Designing a minibinder against a Morganella DeoR family regulator

The target is a DeoR family transcriptional regulator from Morganella, and the sequence used here may be just one domain of it. The site is a mostly helical surface where hydrophobic side chains lie among acidic and other polar ones.

Target sequence: MNPIKRKEYILDLLNQQGEVSVQDLADTLNVTSETIRRDLSILEKEGEIIKIHGGAKKKKRERKSDVEVKSVRSGVENG

Starting binder, 91 residues: PSPEAERLAREIQRRLEEAKRKGPKAFEREIERAAREIRRSPLALEVSEYLMREMRKIKLGKSPAGRLARRFLLLLGLIAFERRQALRAAQ

All structures and binding outcomes here are computed, and none has been measured.

The starting binder meets the target mainly through its fourth helix. Binder L74 lies against target L13, D24 and T28 and makes a backbone hydrogen bond to Y9. Binder L78 also touches target Y9, and binder F81 covers target E8, Y9 and D12. Salt bridges join binder R67 to target D24 and D27, binder R70 to target D24, and binder R84 to target D12. From helix 3, binder R56 reaches target Q17. Mutations are always in the binder. Each variant is built on and compared with the reference, the best design so far.

With L73→A + G77→W, both in helix 4, the modelled interface improves. Glycine only grazed target Y9 and D12, whereas tryptophan lies against Y9, D12, L13 and Q16 and hydrogen bonds to D12. Position 73 gives up its contact with target Q17, and binder R84 loses its salt bridge. A broad ring with a hydrogen bond donor plausibly suits this partly polar patch enough to outweigh those losses, though neither mutation is tested alone. This variant becomes the reference.

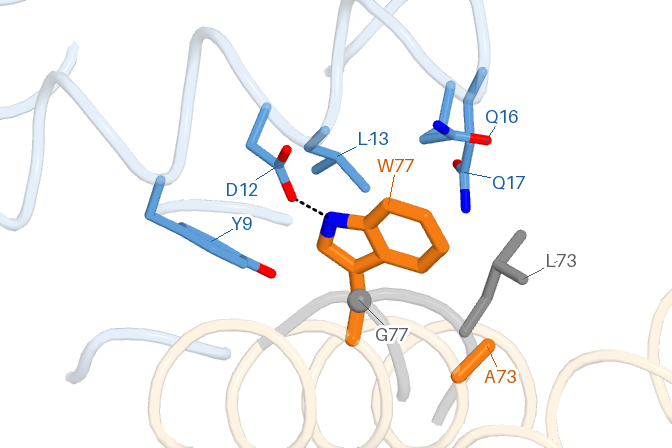
G77→W and L73→A with target Y9, D12, L13, Q16 and Q17, showing old side chains in gray, new ones in orange and target residues in blue. Here and below, any dashes link polar atoms that lie close in one sampled model; the text counts only contacts that most of the models share.

L75→I + L78→F + Q85→N, all in helix 4, makes the modelled interface deteriorate sharply. In the reference, binder L75 rests on target T28, binder L78 on target Y9 and L29, and binder Q85 skims target K5 and E8. The variant cannot be placed reliably, so its contacts are unknown. A beta-branched isoleucine or a bulkier ring may fit poorly where the leucines sat.

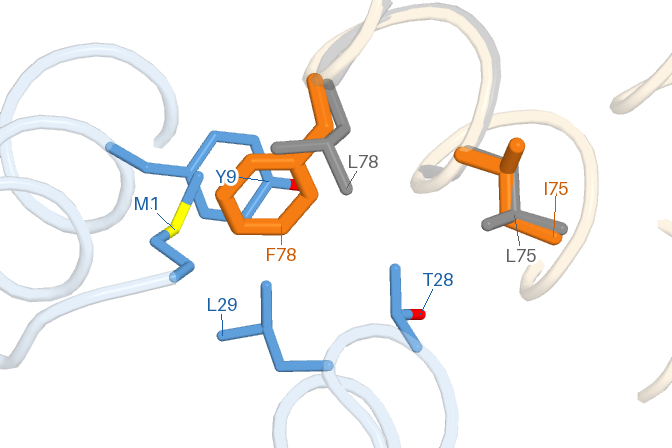
L78→F and L75→I laid onto the reference pose, with target M1, Y9, T28 and L29.

After P24→V + K25→R in helix 2, the modelled interface is essentially unchanged. Neither position keeps a contact with the target before or after, which fits the neutral result. The mutations are not carried forward.

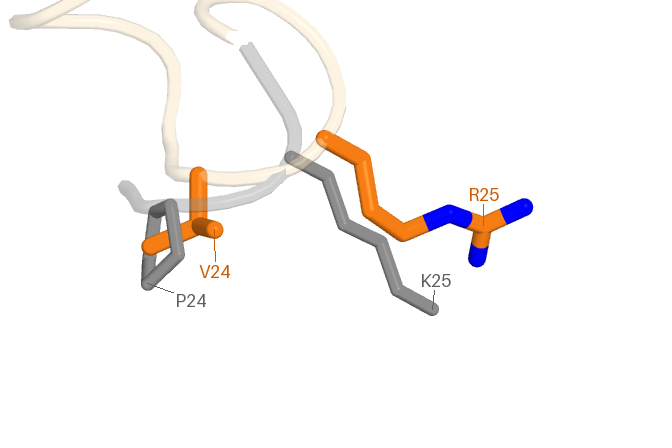
P24→V and K25→R, with no target residue near enough to draw.

The helix 4 pair F81→L + R84→A causes the modelled interface to deteriorate. The phenylalanine covered target E8, Y9 and D12, while leucine meets K5 instead. Position 84 has no stable contact in either design. The binder shifts, and its L74 trades the backbone hydrogen bond and its contacts with target L13 and D24 for packing against Y9 and L29. The ring at 81 may help hold the helix in register.

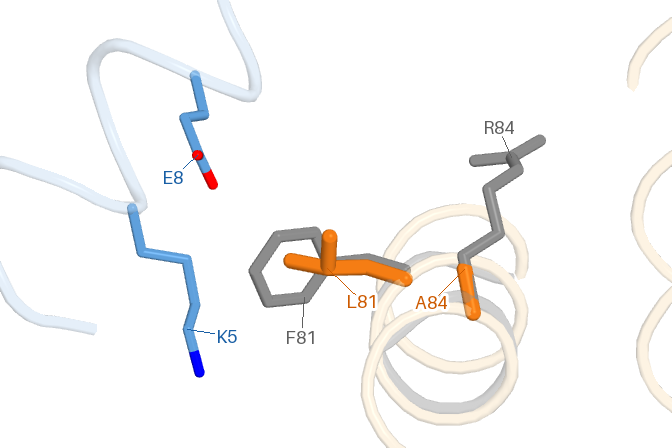
F81→L and R84→A with target K5 and E8, the old binder laid onto the new pose.

With R56→M + F81→L, the modelled interface again deteriorates. In helix 3, methionine settles against target Q16, which arginine only brushed. Leucine at 81 once more meets target K5, the pose shifts, and binder L74 loses the same contacts. F81→L is common to both variants and is therefore the likely cause, although it never appears alone.

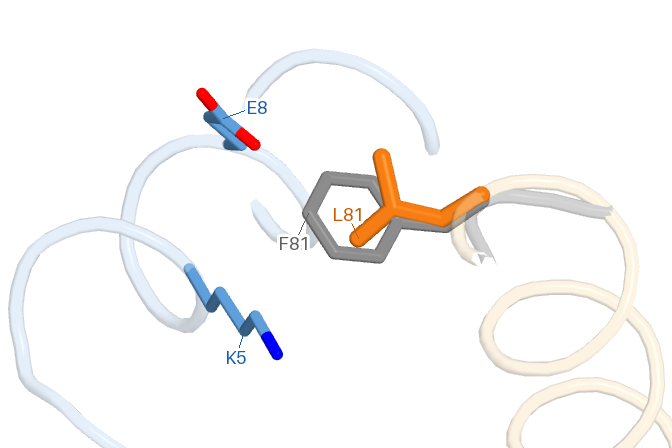
F81→L beside target K5 and E8, with the old binder superposed on the new pose.

For L74→N + W77→M + L78→F, the deterioration of the modelled interface is large. These helix 4 positions form the middle of the binding face, covering target Y9, L13 and their neighbours, and the variant has no dependable pose. Asparagine brings a polar group to a largely hydrophobic contact, methionine lacks tryptophan's ring and donor, and phenylalanine adds bulk. Any of them could be responsible.

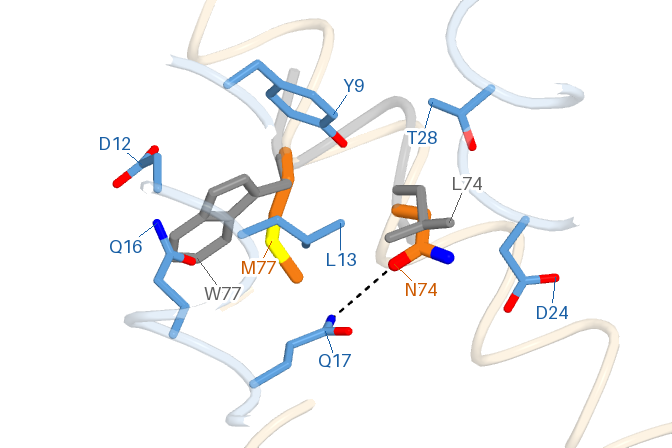
L74→N and W77→M with target Y9, D12, L13, Q16, Q17, D24 and T28.

Under R71→Y + E82→V + Q85→S, the modelled interface deteriorates severely. The original helix 4 residues make only glancing contacts: R71 with target D27 and T28, E82 with target M1, and Q85 with target K5 and E8. No trustworthy pose emerges for the variant, and such light contacts do not explain so large a loss. The replacements are generally poorer helix formers, which might contribute.

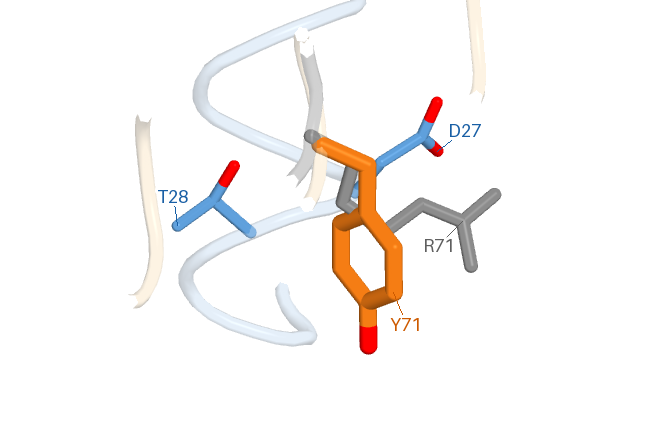
R71→Y laid onto the reference pose, near target D27 and T28.

M52→H + G66→A improves the modelled interface. In helix 3, methionine had no lasting contact, but histidine leans on target Q16 and hydrogen bonds to Q17, a natural pairing of a polar ring with amides. Binder L74 also gains target L25, and binder R84 regains its salt bridge to target D12. Position 66 stays clear of the target, though alanine may steady helix 4 better than glycine. Both mutations enter the reference, with their separate shares unknown.

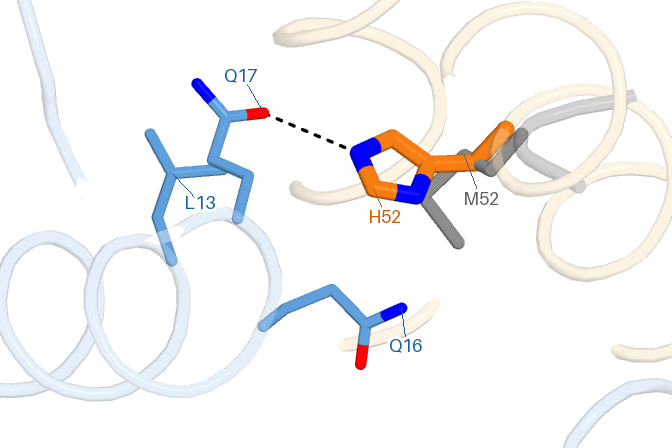
M52→H with target L13, Q16 and Q17, the old binder laid onto the new pose.

When helix 4 carries L78→E + F81→L + E82→A, the modelled interface deteriorates greatly. Position 78 leaves target Y9 and merely grazes M1, while position 82 loses its faint contact with that methionine. Leucine at 81 again meets target K5 in a shifted pose, and binder L74 loses its backbone hydrogen bond and its contacts with target L13 and D24. Putting a charge at hydrophobic position 78, on a binder facing an acidic site, may compound the loss of the ring.

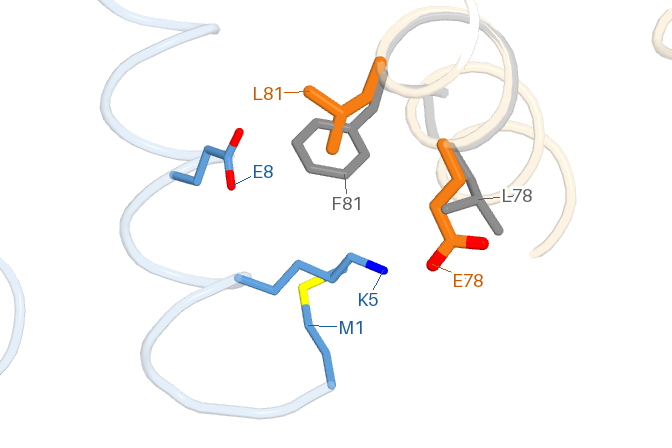
F81→L and L78→E with target M1, K5 and E8, the old binder overlaid on the new pose.

E49→N + W77→F + L78→E also brings a steep deterioration of the modelled interface. Binder E49, in helix 3, had no settled contact, but W77 and L78 both lay against target Y9. The variant's placement is too uncertain to read. Phenylalanine cannot donate tryptophan's hydrogen bond to target D12, and glutamate is a poor substitute for leucine's nonpolar surface, so both are plausible causes.

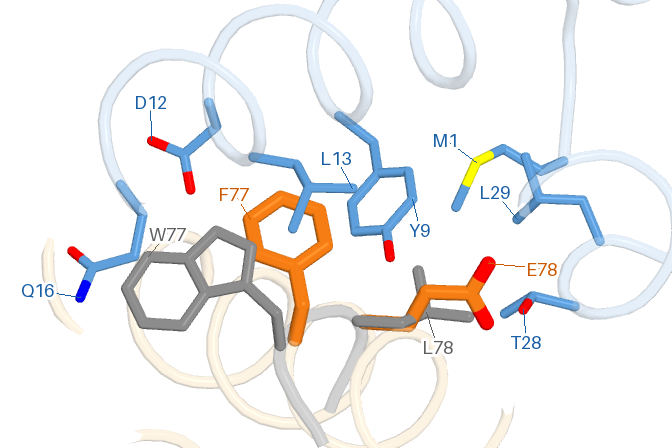
W77→F and L78→E laid onto the reference pose, with target residues including Y9, D12, L13, Q16 and L29.

With H52→R + Q85→E, the modelled interface deteriorates markedly. Arginine forms a salt bridge with target D12 but abandons histidine's contacts with Q16 and Q17. Binder Q85 hydrogen bonds to target E8 in the current reference, and glutamate loses that contact, perhaps through charge repulsion. Binder L74 and L75 also let go of target L25 and T28, respectively. A new salt bridge evidently need not repay the contacts lost alongside it.

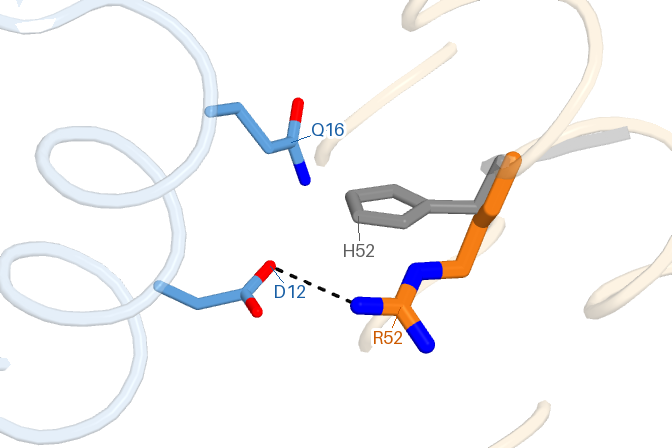
H52→R with target D12 and Q16, the old binder laid onto the new pose.

The next variant is R70→F + L75→M, in helix 4, and its modelled interface deteriorates heavily. Phenylalanine presses against target D24, which arginine only lightly touches in this reference, and methionine keeps little of leucine's contact with target T28. The pose shifts and binder L74 loses target L25. An aromatic ring offers an aspartate no complementary charge, so the closer contact may be worth little.

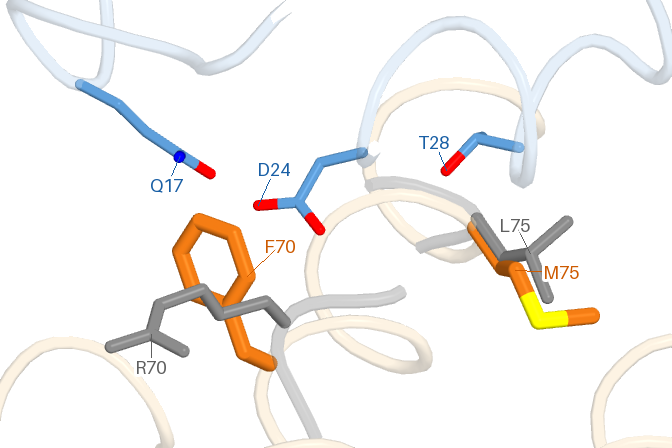
R70→F and L75→M with target Q17, D24 and T28.

R67→N + F81→W leaves the modelled interface about level. Tryptophan keeps the contacts with target E8, Y9 and D12, adds M1 and K5, and hydrogen bonds to D12, while binder L78 gains target T28. Against that, position 67 loses its salt bridge to target D27, binder W77 its hydrogen bond to target D12, and binder L74 its hydrogen bond to target Y9 and contact with L25. Gains and losses appear to cancel, and the reference stays as it is.

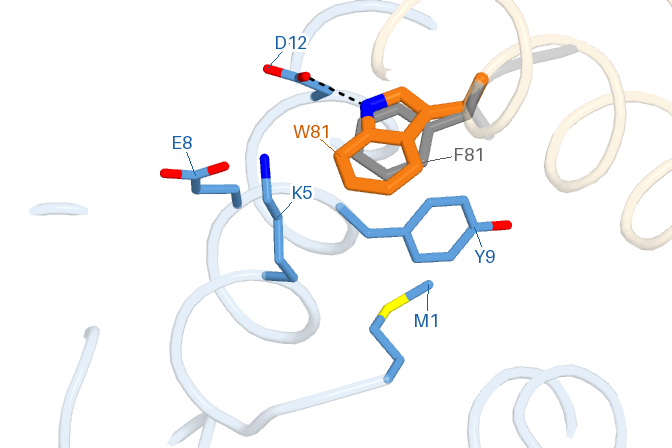
F81→W with target M1, K5, E8, Y9 and D12, the old binder superposed on the new pose.

With S63→G + F72→M, the modelled interface improves. Position 63 is in a loop and position 72 in helix 4, and neither holds a target contact before or after, so contacts do not explain the gain. An easier turn or altered packing within the binder is possible. Both mutations are carried forward.

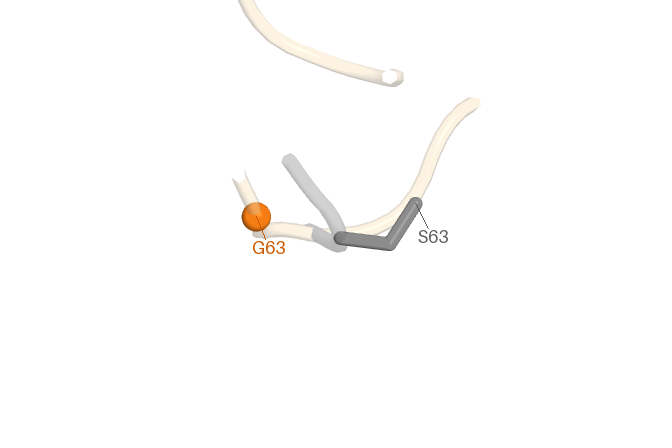
S63→G, with no target residue close enough to be drawn.

E11→R + E17→A + R56→I improves the modelled interface further. The first two positions lie in binder helix 1 and do not engage the target. In helix 3, isoleucine rests against target Q17, as arginine did. Binder H52 gains a hydrogen bond to target Q16, while binder L78 loses a contact with target M1. The compact isoleucine may help the nearby histidine settle, and removing glutamates may suit an acidic site, but the effects cannot be separated. This variant becomes the reference.

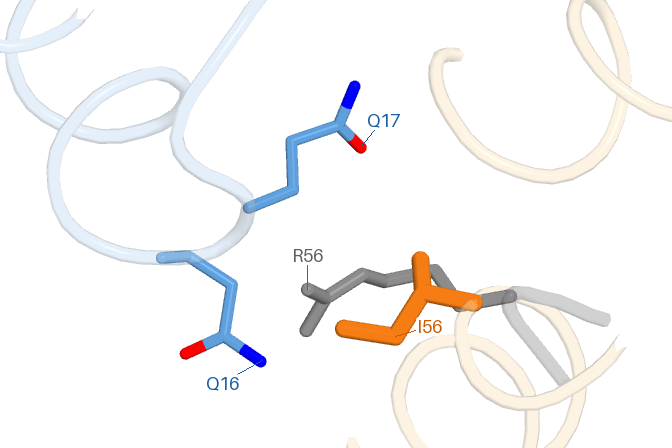
R56→I with target Q16 and Q17.

On introducing R71→Q + W77→N + F81→W, the modelled interface deteriorates strongly. Asparagine at 77 still touches target Y9 and L13 and hydrogen bonds to D12, but no longer packs against D12 or Q16. Binder H52 loses its hydrogen bond to target Q16. Position 71 remains marginal, and position 81 exchanges target M1 for K5. Since F81→W appeared in a neutral variant, suspicion falls on the smaller side chain at 77, where the hydrogen bond alone seems insufficient.

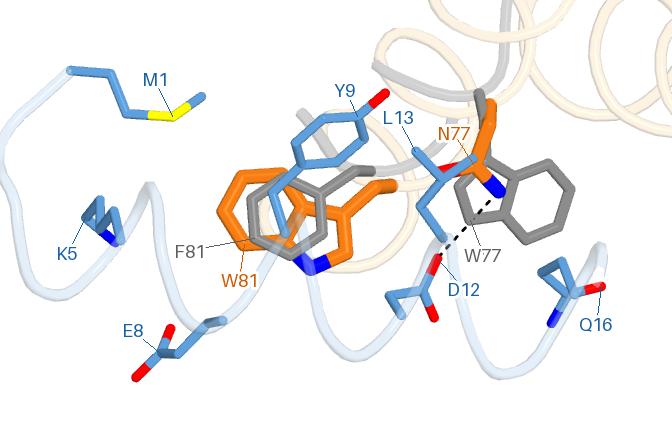
F81→W and W77→N with target M1, K5, E8, Y9, D12, L13 and Q16.

With R70→K + L78→M in helix 4, the modelled interface deteriorates substantially. Lysine keeps the salt bridge to target D24 but loses arginine's packing there. Methionine keeps target Y9 while exchanging L29 for M1. In helix 3, binder H52 loses its hydrogen bonds to target Q16 and Q17, and binder I56 parts from Q17. Even conservative mutations on one helix seem able to disturb how its neighbour sits.

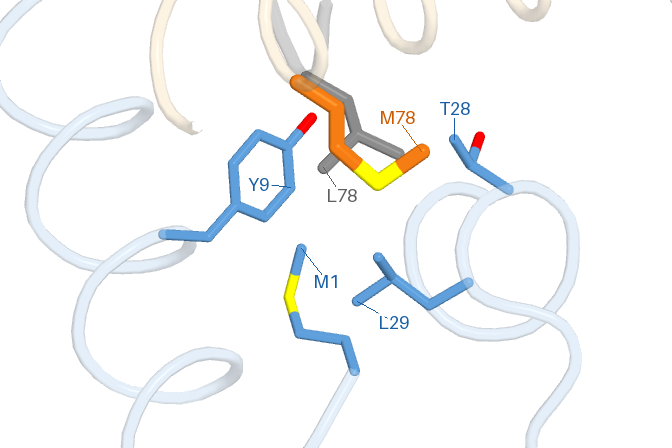
L78→M with target M1, Y9, T28 and L29.

The best design overall carries E11→R + E17→A + M52→H + R56→I + S63→G + G66→A + F72→M + L73→A + G77→W. Its modelled interface is greatly improved over the start and is predicted with confidence.

Final sequence: PSPEAERLARRIQRRLAEAKRKGPKAFEREIERAAREIRRSPLALEVSEYLHREMIKIKLGKGPAARLARRMALLLWLIAFERRQALRAAQ

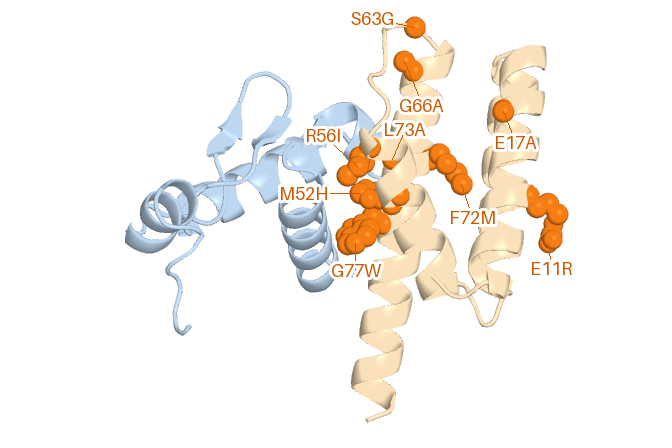
The whole final complex, with the target pale blue, the binder pale orange and side chains that differ from the start as orange spheres.

The predictions favor a binder whose helix 4 lays a hydrophobic strip over target Y9 and L13. That means leucine at 74, reaching target L13, D24, L25 and T28; tryptophan at 77, combining broad packing with a hydrogen bond to target D12; leucine at 78, against target Y9 and L29; and an aromatic ring at 81, where phenylalanine serves and tryptophan appears tolerable. Arginines at binder 70 and 84 flank the strip and pair with target D24 and D12. On helix 3, the favored design has histidine at 52 and isoleucine at 56 facing the target's Q16 and Q17 patch.

The predictions disfavor variants with a smaller side chain at binder 77, leucine at 81, or phenylalanine, glutamate or methionine at 78, as well as those that replace binder H52, R70, L74 or L75. These mutations all came in combinations, so each warning is an inference. Overall, the models favor keeping both helices seated over gaining a local contact that displaces the rest.